The target is programmed cell death protein 5: MADEELEALRRQRLAELQAKHGDPGDAAQQEAKHREAEMRNSILAQVLDQSARARLSNLALVKPEKTKAVENYLIQMARYGQLSEKVSEQGLIEILKKVSQQTEKTTTVKFNRRKVMDSDEDDDY

The starting binder is an 83-residue helical minibinder: SWEEERRRREIRRTIMDAMLKYNIIVQKIAEKSGKEELILEAERIVYNFMKEVQKNPDMSVEEIKRLHEKSAEELEEILRKAQ

Predicted structure:
Amino acid sequence: MADEELEALRRQRLAELQAKHGDPGDAAQQEAKHREAEMRNSILAQVLDQSARARLSNLALVKPEKTKAVENYLIQMARYGQLSEKVSEQGLIEILKKVSQQTEKTTTVKFNRRKVMDSDEDDDY
Amino acid sequence: SWEEERRRREIRRTIMDAMLKYNIIVQKIAEKSGKEELILEAERIVYNFMKEVQKNPDMSVEEIKRLHEKSAEELEEILRKAQ
């Protein structure tokens, strides 16, 4: 069973949640937030080429939520061994285009029950 | 053989697209709710999707898409609970 992988994910996740949703504002919470950020940056440096990493870092300044989703995706794919080579800047651009498309499609419009009534106008999913 | 490479590439793309969507949804759940249980439930769904794909390397693109749609529906339901 892969319980150790899931447990490691839970541990890392707890640190992230405490950094985001914790309210103490003390040194322990700030260290957990900093350590999590360092670990994420280390993994991202391994899976992104230099140009892609720079582009993603710049995007984080403007669209932090979109960037976070892409970073989590890349980290997960790396952990599951699904990235055989570094992601190029062009590869990242393609991922970002898909994120924009899927973000618009996270509404309820895709369900078949909804499409029966009014499916042919604004449903570009 | 080039047909097999094309099929493997399509399978990989399908998995990558699914995982990208899941991480977007999990991110939304985490932003809407700080409840560890909802986030862990969502992460287990993503984990189970990937483990099923890895356990069954002979899955067709259509089978992966069906598994993906099931996983996506479960995640969207958790997102609704988080709101």
């Amino acid at each position: 069973m892969a319980d150790e992988e899931l447990e490691a994910l839970r541990r890392q996740r707890l640190a992230e949640l405490q950094a985001k949703h914790g309210d103490p504002g003390d040194a322990a919470q700030q260290e957990a937030k900093h350590r999590e950020a360092e670990m994420r940056n280390s993994i991202l440096a391994q899976v992104l080429d230099q140009s892609a990493r720079a582009r993603l870092s710049n995007l984080a300044l403007v669209k932090p939520e979109k960037t976070k989703a892409v970073e989590n995706y890349l980290i997960q794919m790396a952990r599951y061994g699904q990235l055989s080579e570094k992601v190029s800047e062009q590869g990242l651009i393609e991922i970002l285009k898909k994120v924009s498309q899927q973000t618009e499609k996270t509404t309820t419009v895709k369900f078949n029950r909804r499409k029966v009534m009014d499916s042919d106008e604004d449903d570009d999913y | 053989s080039w047909e097999e490479e094309r099929r493997r590439r399509e399978i990989r793309r399908t998995i990558m697209d699914a995982m990208l969507k899941y991480n977007i949804i999990v991110q939304k759940i985490a932003e809407k709710s700080g409840k560890e249980e909802l986030i862990l439930e969502a992460e287990r769904i993503v984990y189970n999707f990937m483990k099923e794909v890895q356990k069954n390397p002979d899955m067709s693109v259509e089978e992966i898409k069906r598994l993906h749609e099931k996983s996506a529906e479960e995640l969207e339901e958790i997102l609704r609970k988080a709101q």

The site was a largely helical surface. From the binder's first helix, M19 and L20 lay against target Y73, with M19 also reaching M77 and L20 reaching I95, K98 and V99. Farther along, binder I24 met target V99 and Q102, and binder K28 hydrogen-bonded to target T106. The second helix brought binder Y47, M50 and Q54 up to target Y80.

All structures and binding outcomes here are predictions drawn from modeled interfaces, not measurements. Each candidate was built on, and compared with, the best design so far, called the incumbent.

## Candidate 1: I24F and K28R

This pair was strongly disfavored by the calculation, which could not place the binder reliably. Both mutations enlarged first-helix residues. A phenyl ring may have been too bulky for the space beside target V99 and Q102, though arginine could also have disturbed the hydrogen bond to target T106.

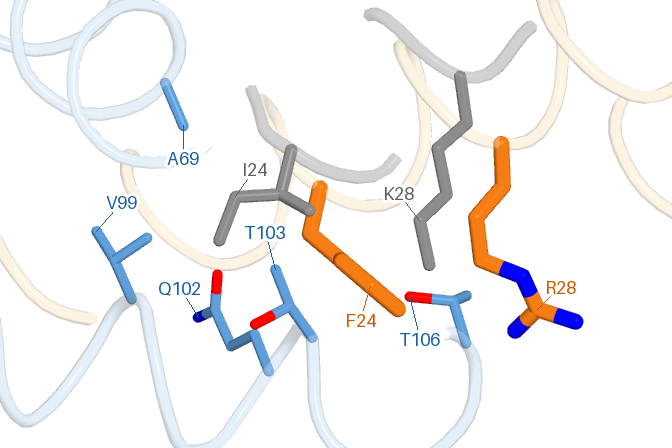
Binder I24F and K28R near target V99, Q102 and T106, with old side chains in gray, new ones in orange and target residues in blue. Only one of the repeated predictions is pictured each time, with dashes for its possible hydrogen bonds; the text counts only contacts that most of the models share.

## Candidate 2: Q27H and E43K

Predicted affinity fell with Q27H and E43K. Binder position 27 traded its contact with target K68 for a hydrogen bond to target E65, while binder E31 lost its contact with E65. On the second helix, E43 had touched target L9 and formed a salt bridge with target R13. Lysine kept neither contact, as might be expected of a positive charge facing arginine.

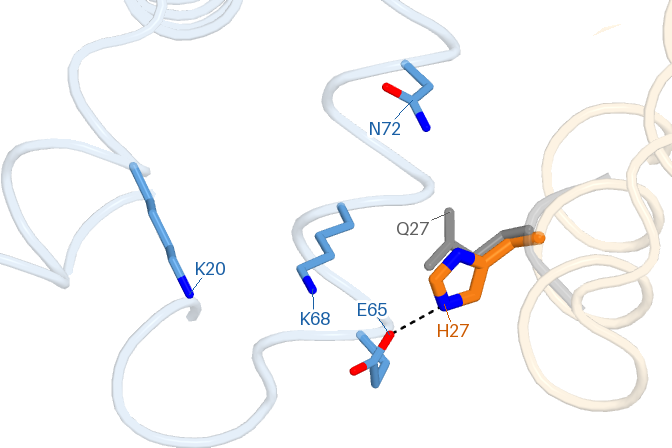
Binder Q27H with target E65, K68 and N72.

## Candidate 3: A30M, E43I and E76D

These three came out behind in the prediction. None of the new side chains held a steady target contact, and binder M19 slipped away from target Y80. Isoleucine, like lysine before it, removed the salt bridge from binder position 43 to target R13. That shared loss suggested the acid was useful in this pose, although neither candidate changed it alone.

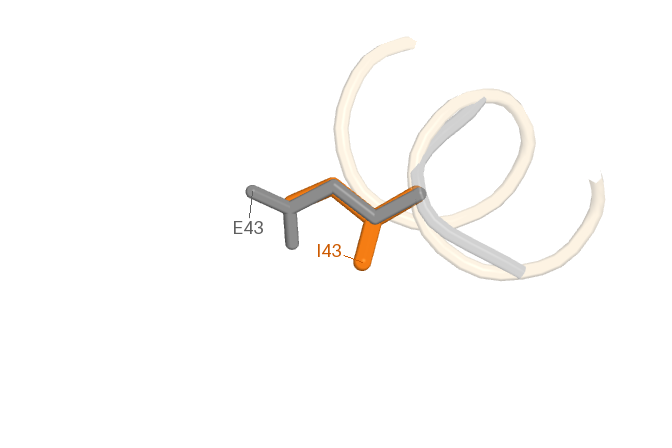
Binder E43I, with the old binder laid onto the new pose and no target residue near enough to draw.

## Candidate 4: L20F, I24L and K51M

The combination was predicted to be very harmful, and no dependable complex emerged. Binder L20 had nestled among target Y73, I95, K98 and V99, with I24 one turn away, whereas K51 only grazed the target's N-terminal region. Reshaping two neighboring hydrophobic residues probably spoiled the fit, even though both stayed nonpolar.

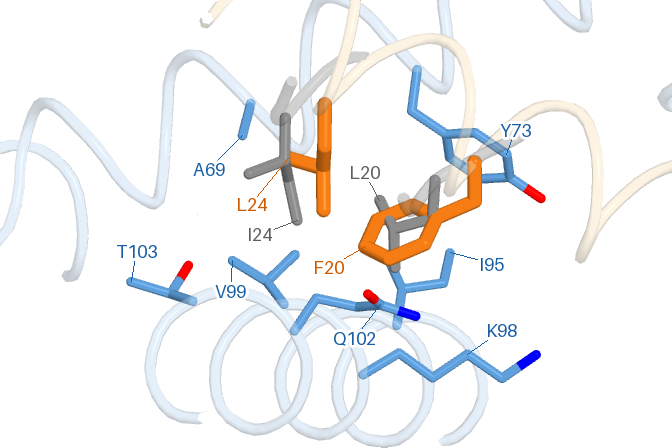
Binder L20F and I24L with target Y73, I95, K98, V99 and Q102.

## Candidate 5: N23Y, M50F and E73K

Predicted affinity fell sharply here, leaving the binding pose uncertain. Binder N23 had rested against target N72 and Y73, and binder M50 against target Y80 and Q82. Rigid aromatic rings could have crowded either spot. Binder E73, on the third helix, had no steady target contact to lose.

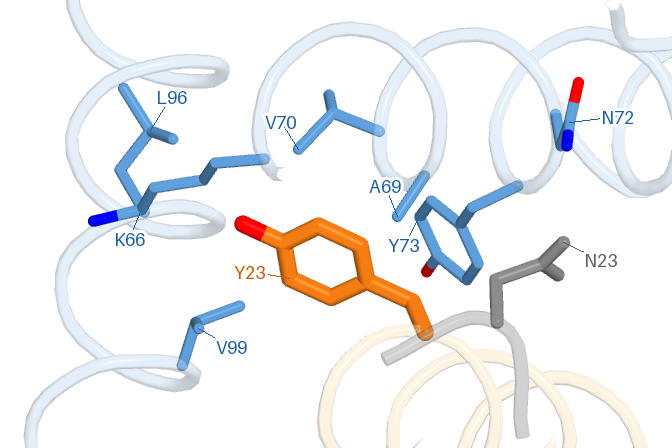
Binder N23Y with target A69, N72, Y73 and V99.

## Candidate 6: V46A and K51N

V46A with K51N was favored by the calculation and became the incumbent. Binder K51 had only brushed target A2 and E5, and neither new second-helix residue made a steady contact. Nearby, binder M50 picked up target M77 as binder M16 loosened from it. Smaller side chains may have let the helices settle differently, but the contacts offered no clear explanation.

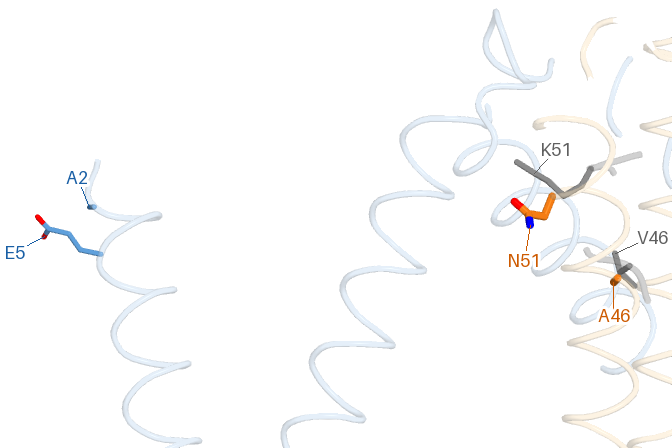
Binder K51N and V46A with target A2 and E5.

## Candidate 7: L20S and Q27E

This candidate came out far behind in the prediction, with no trustworthy pose. Serine stripped away most of the nonpolar side chain that binder L20 had laid against target Y73, I95 and V99. Meanwhile, position 27 faced target E65, K68 and A69, where a new acid risked repulsion from E65. Either change could have been responsible.

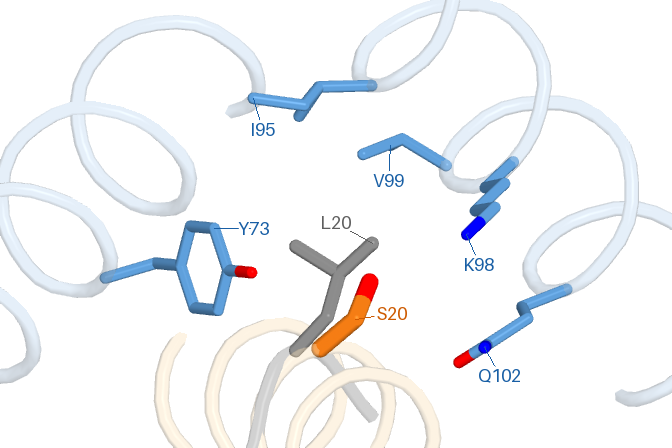
Binder L20S laid onto the earlier pose, with target Y73, I95, K98 and V99.

## Candidate 8: K28F, K32E and E76D

The set was predicted to be harmless but no improvement, so the incumbent stayed. Binder K28 had by now only skimmed target T103 and T106. Phenylalanine leaned on target T106 and K110, E32 formed a salt bridge with K110, and D76 made no steady contact.

The pose also shifted. Binder M16 gained a backbone hydrogen bond to target Y73, but binder M19, L20 and Q27 lost contact with target Y73, I95 and K68, respectively. Gains and losses may have canceled.

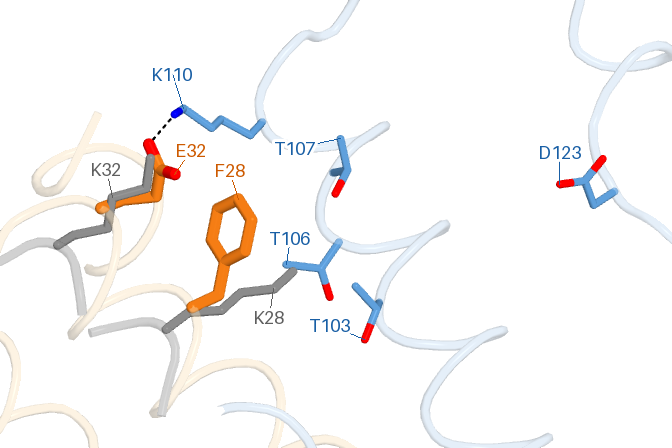
Binder K28F and K32E with target T103, T106, T107 and K110.

## Candidate 9: K21E, N23Q and N48D

The calculation strongly disfavored these mutations. Binder N23 had been hydrogen-bonded to target Q76; the longer glutamine stayed against target N72 and Y73 but lost that bond. At binder position 21, packing against target Q102 gave way to a backbone hydrogen bond, and D48 remained out of contact. Binder M16 gained target Y73, while binder E31 and M50 lost target E65 and M77, respectively. A mismatch in length at 23 or charge at 21 was plausible.

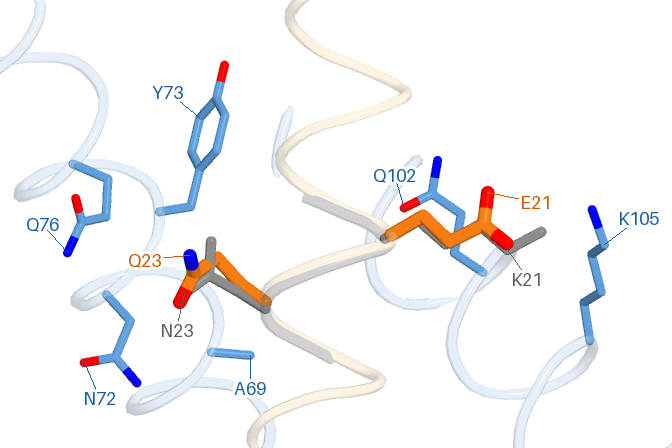
Binder N23Q and K21E near target N72, Y73, Q76 and Q102, with the old binder laid onto the new pose.

## Candidate 10: M19I, Q27Y and E76I

Predicted affinity dropped steeply, and the model found no convincing way to dock this binder. Flexible M19 had spanned target Y73 and M77, which the shorter, branched isoleucine might not manage. Tyrosine added bulk at binder position 27, beside target E65, K68 and A69. Binder E76 had been only marginally in touch with target T106.

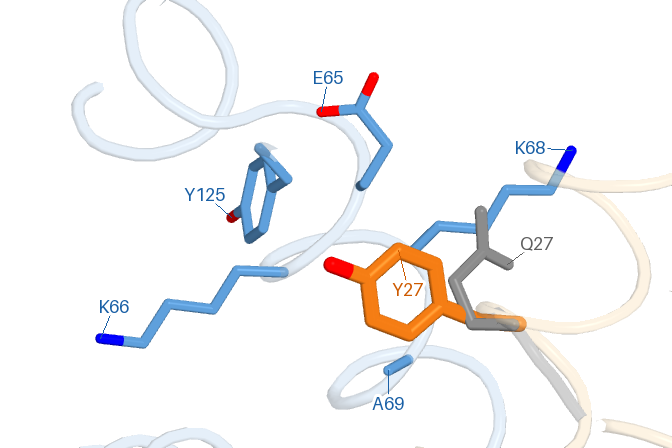
Binder Q27Y laid onto the earlier pose, with target E65, K68 and A69.

## Candidate 11: M16R, D17Q and M50D

Together these were predicted to be severely harmful, and the complex could not be modeled with confidence. Binder M16 had sat near target Y73, M77 and L83, and binder M50 against target M77 and Y80, so both replacements put charge into largely nonpolar surroundings. D17Q also removed the acid that had paired with target K98.

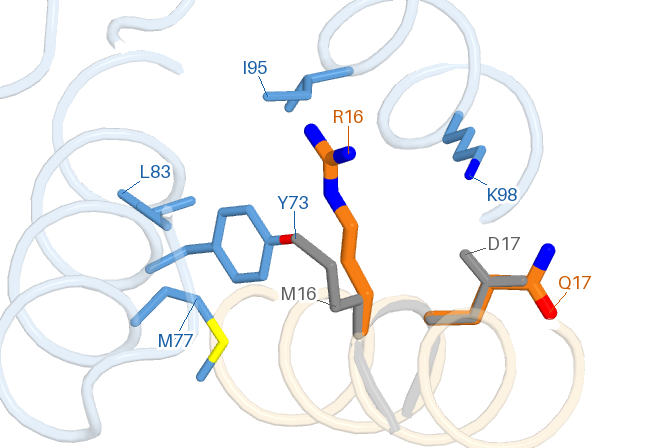
Binder M16R and D17Q laid onto the earlier pose, with target Y73, M77, L83 and K98.

## Candidate 12: R12L, L20F and E31Y

This trio finished far behind in the prediction, without a well-defined pose. Binder R12 had lightly touched target Q82, and binder E31 had lain against target E65 despite their like charges. L20F was the recurring suspect: with different partners than in candidate 4, it again accompanied a lost pose, suggesting that the ring fitted poorly between target Y73 and K98.

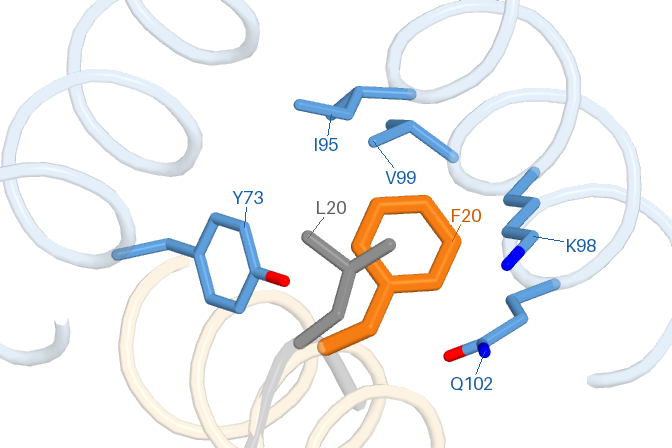
Binder L20F laid onto the earlier pose, with target Y73, I95, K98 and V99.

## Candidate 13: R12K, M16V and Y47D

Predicted affinity rose, and all three mutations were carried forward. Binder Y47 had made only glancing contact with target Y80. Aspartate hydrogen-bonded to target Q76 and Y80 and formed a salt bridge with target R79, a good chemical match for that cluster of hydrogen-bond donors.

Binder K12 gained a hydrogen bond to the backbone of target Q82, while V16 remained peripheral. Binder M19 picked up target Q76, although L20 lost target I95 and V99, and K21 no longer packed against target Q102. The new polar network was a likely contributor, but it was not tested alone.

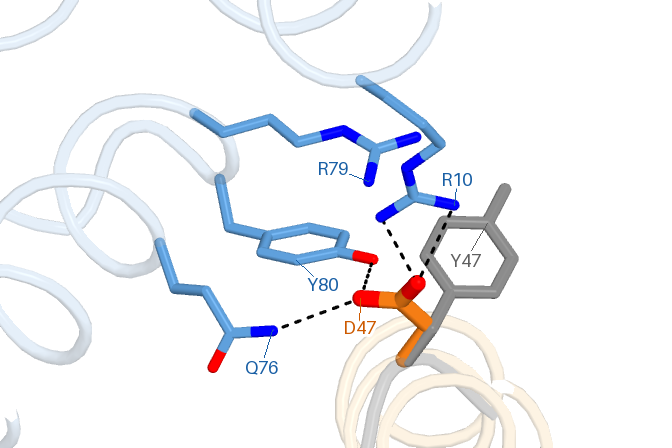
Binder Y47D near target Q76, R79 and Y80, with the old binder laid onto the new pose.

## Candidate 14: V16M, K21E and D47Y

This candidate was heavily disfavored by the calculation. The restored tyrosine lay against target Y80 but lost the polar network with Q76, R79 and Y80. Binder M16 made only faint contacts, and position 21 kept its backbone hydrogen bond to target Q102. Binder L20 regained target I95 and V99, and M50 reached target M77, yet this did not compensate. The result supported a role for D47, though K21E had also appeared in candidate 9 and could share the blame.

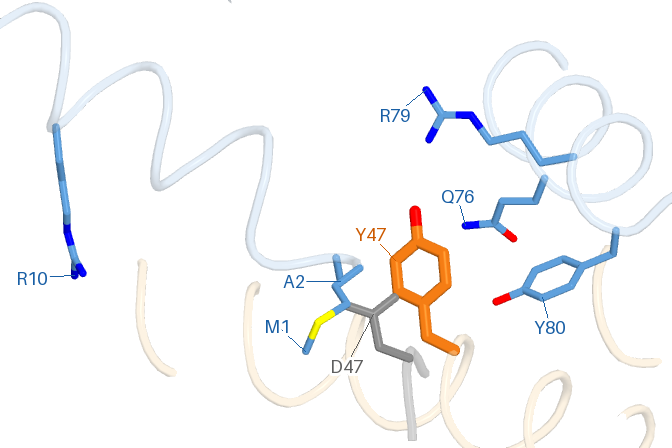
Binder D47Y with target Q76, R79 and Y80.

## Candidate 15: I24V, K28L and L75A

These mutations were predicted to be helpful, giving a new incumbent. Binder I24 had been touching only target V99, whereas the smaller valine reached V99, Q102 and T103. L28 exchanged lysine's hydrogen bond to target T106 for packing against T106 and T107, whose methyl groups can suit a nonpolar partner. Position 75, on the binder's third helix, stayed clear of the target.

Binder K21 swapped its backbone hydrogen bond to target Q102 for packing, and binder D17 lost its salt bridge with target K98. A closer fit along the first helix may have outweighed the lost polar bonds.

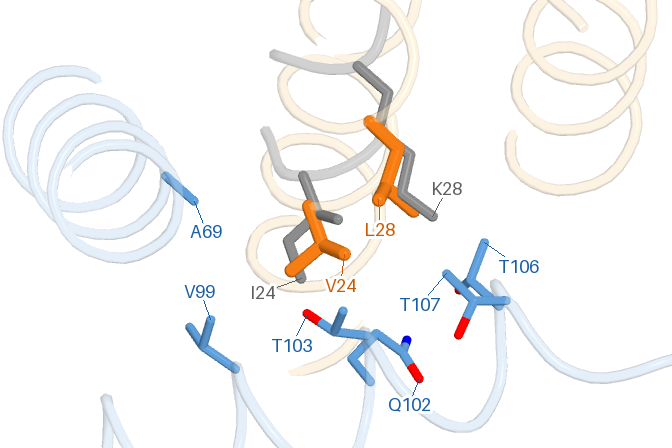
Binder I24V and K28L with target V99, Q102, T103, T106 and T107.

## Candidate 16: K21Q and E76L

Predicted affinity was essentially unchanged, and neither mutation was kept. Glutamine rested against target Q102 much as binder K21 had. L76 gave up the glutamate's salt bridge with target K110 and only grazed T106, while binder Q27 gained contact with target E65. Neither the positive charge at 21 nor that salt bridge appeared essential.

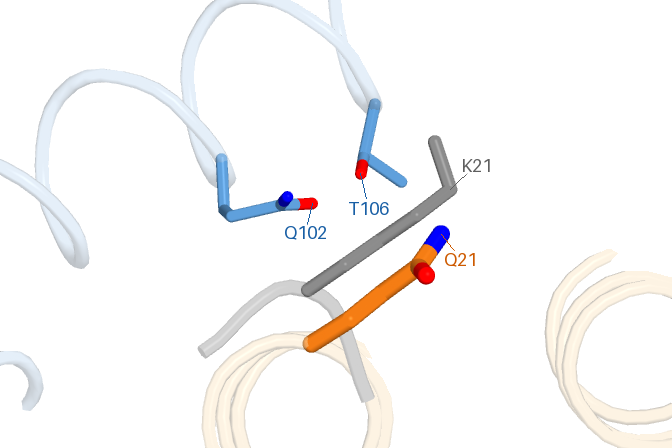
Binder K21Q with target Q102 and T106.

## Candidate 17: V16M, K21Q and Y22L

This set came out behind in the prediction despite several new contacts. Binder M16 settled against target M77, Q21 hydrogen-bonded to target Q102, D17 recovered target K98, and L20 regained target V99. However, binder K12 lost a hydrogen bond to target Q82, and N23 lost contact with target N72. Since K21Q had been tolerated in candidate 16, suspicion fell on V16M or on Y22L, which had no steady target contact but might have affected the binder's own fold.

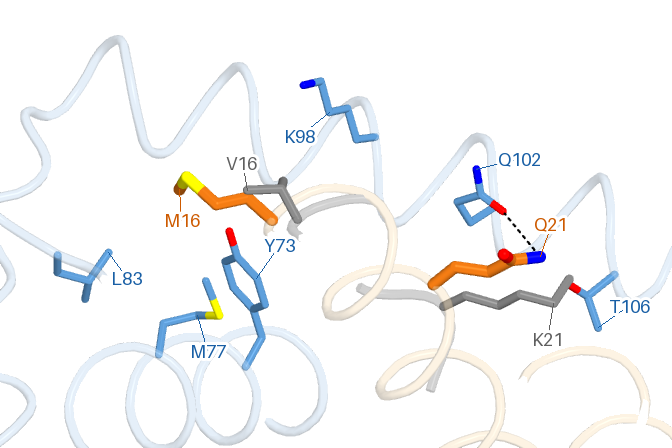
Binder V16M and K21Q with target Y73, M77, K98 and Q102.

## What the predictions favor

The best design was candidate 15, which had a confidently modeled interface and came out far ahead of the start in the prediction. It carried R12K, M16V, I24V, K28L, V46A, Y47D, K51N and L75A.

Its sequence: SWEEERRRREIKRTIVDAMLKYNVIVQLIAEKSGKEELILEAERIADNFMNEVQKNPDMSVEEIKRLHEKSAEEAEEILRKAQ

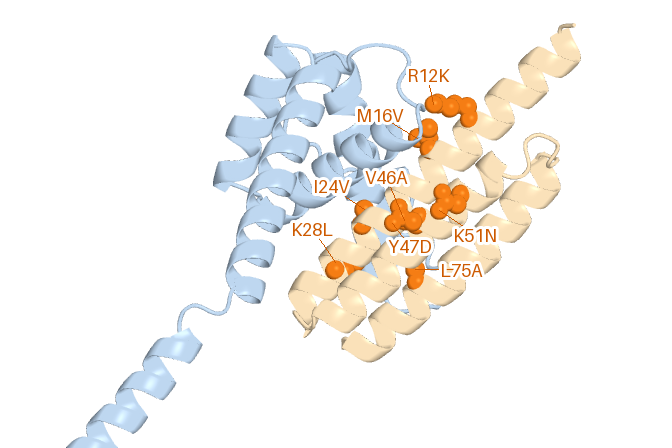
The final complex, with the target in pale blue, the binder in pale orange and side chains that differ from the start as orange spheres.

Because mutations always came in groups, the preferences at single positions are inferences. Along the first helix, the predictions favor modest nonpolar side chains: M19 against target Y73, Q76 and M77, L20 against target Y73 and K98, V24 against target V99, Q102 and T103, and L28 against target T106 and T107. Between them, they favor a short amide at 23 to hydrogen-bond with target Q76, and glutamine at 27 beside target K68 and A69.

On the second helix, they favor aspartate at 47 facing target Q76, R79 and Y80, supported by binder M50 and Q54 around Y80. Near the binder's N-terminus, they favor a lysine at 12 that reaches target Q82, with valine at 16.

The changes to avoid, judging by the disfavored combinations, are aromatic rings at binder positions 20, 23, 24, 27 and 50, serine at 20, charge at 16 or 50, and glutamate at 21.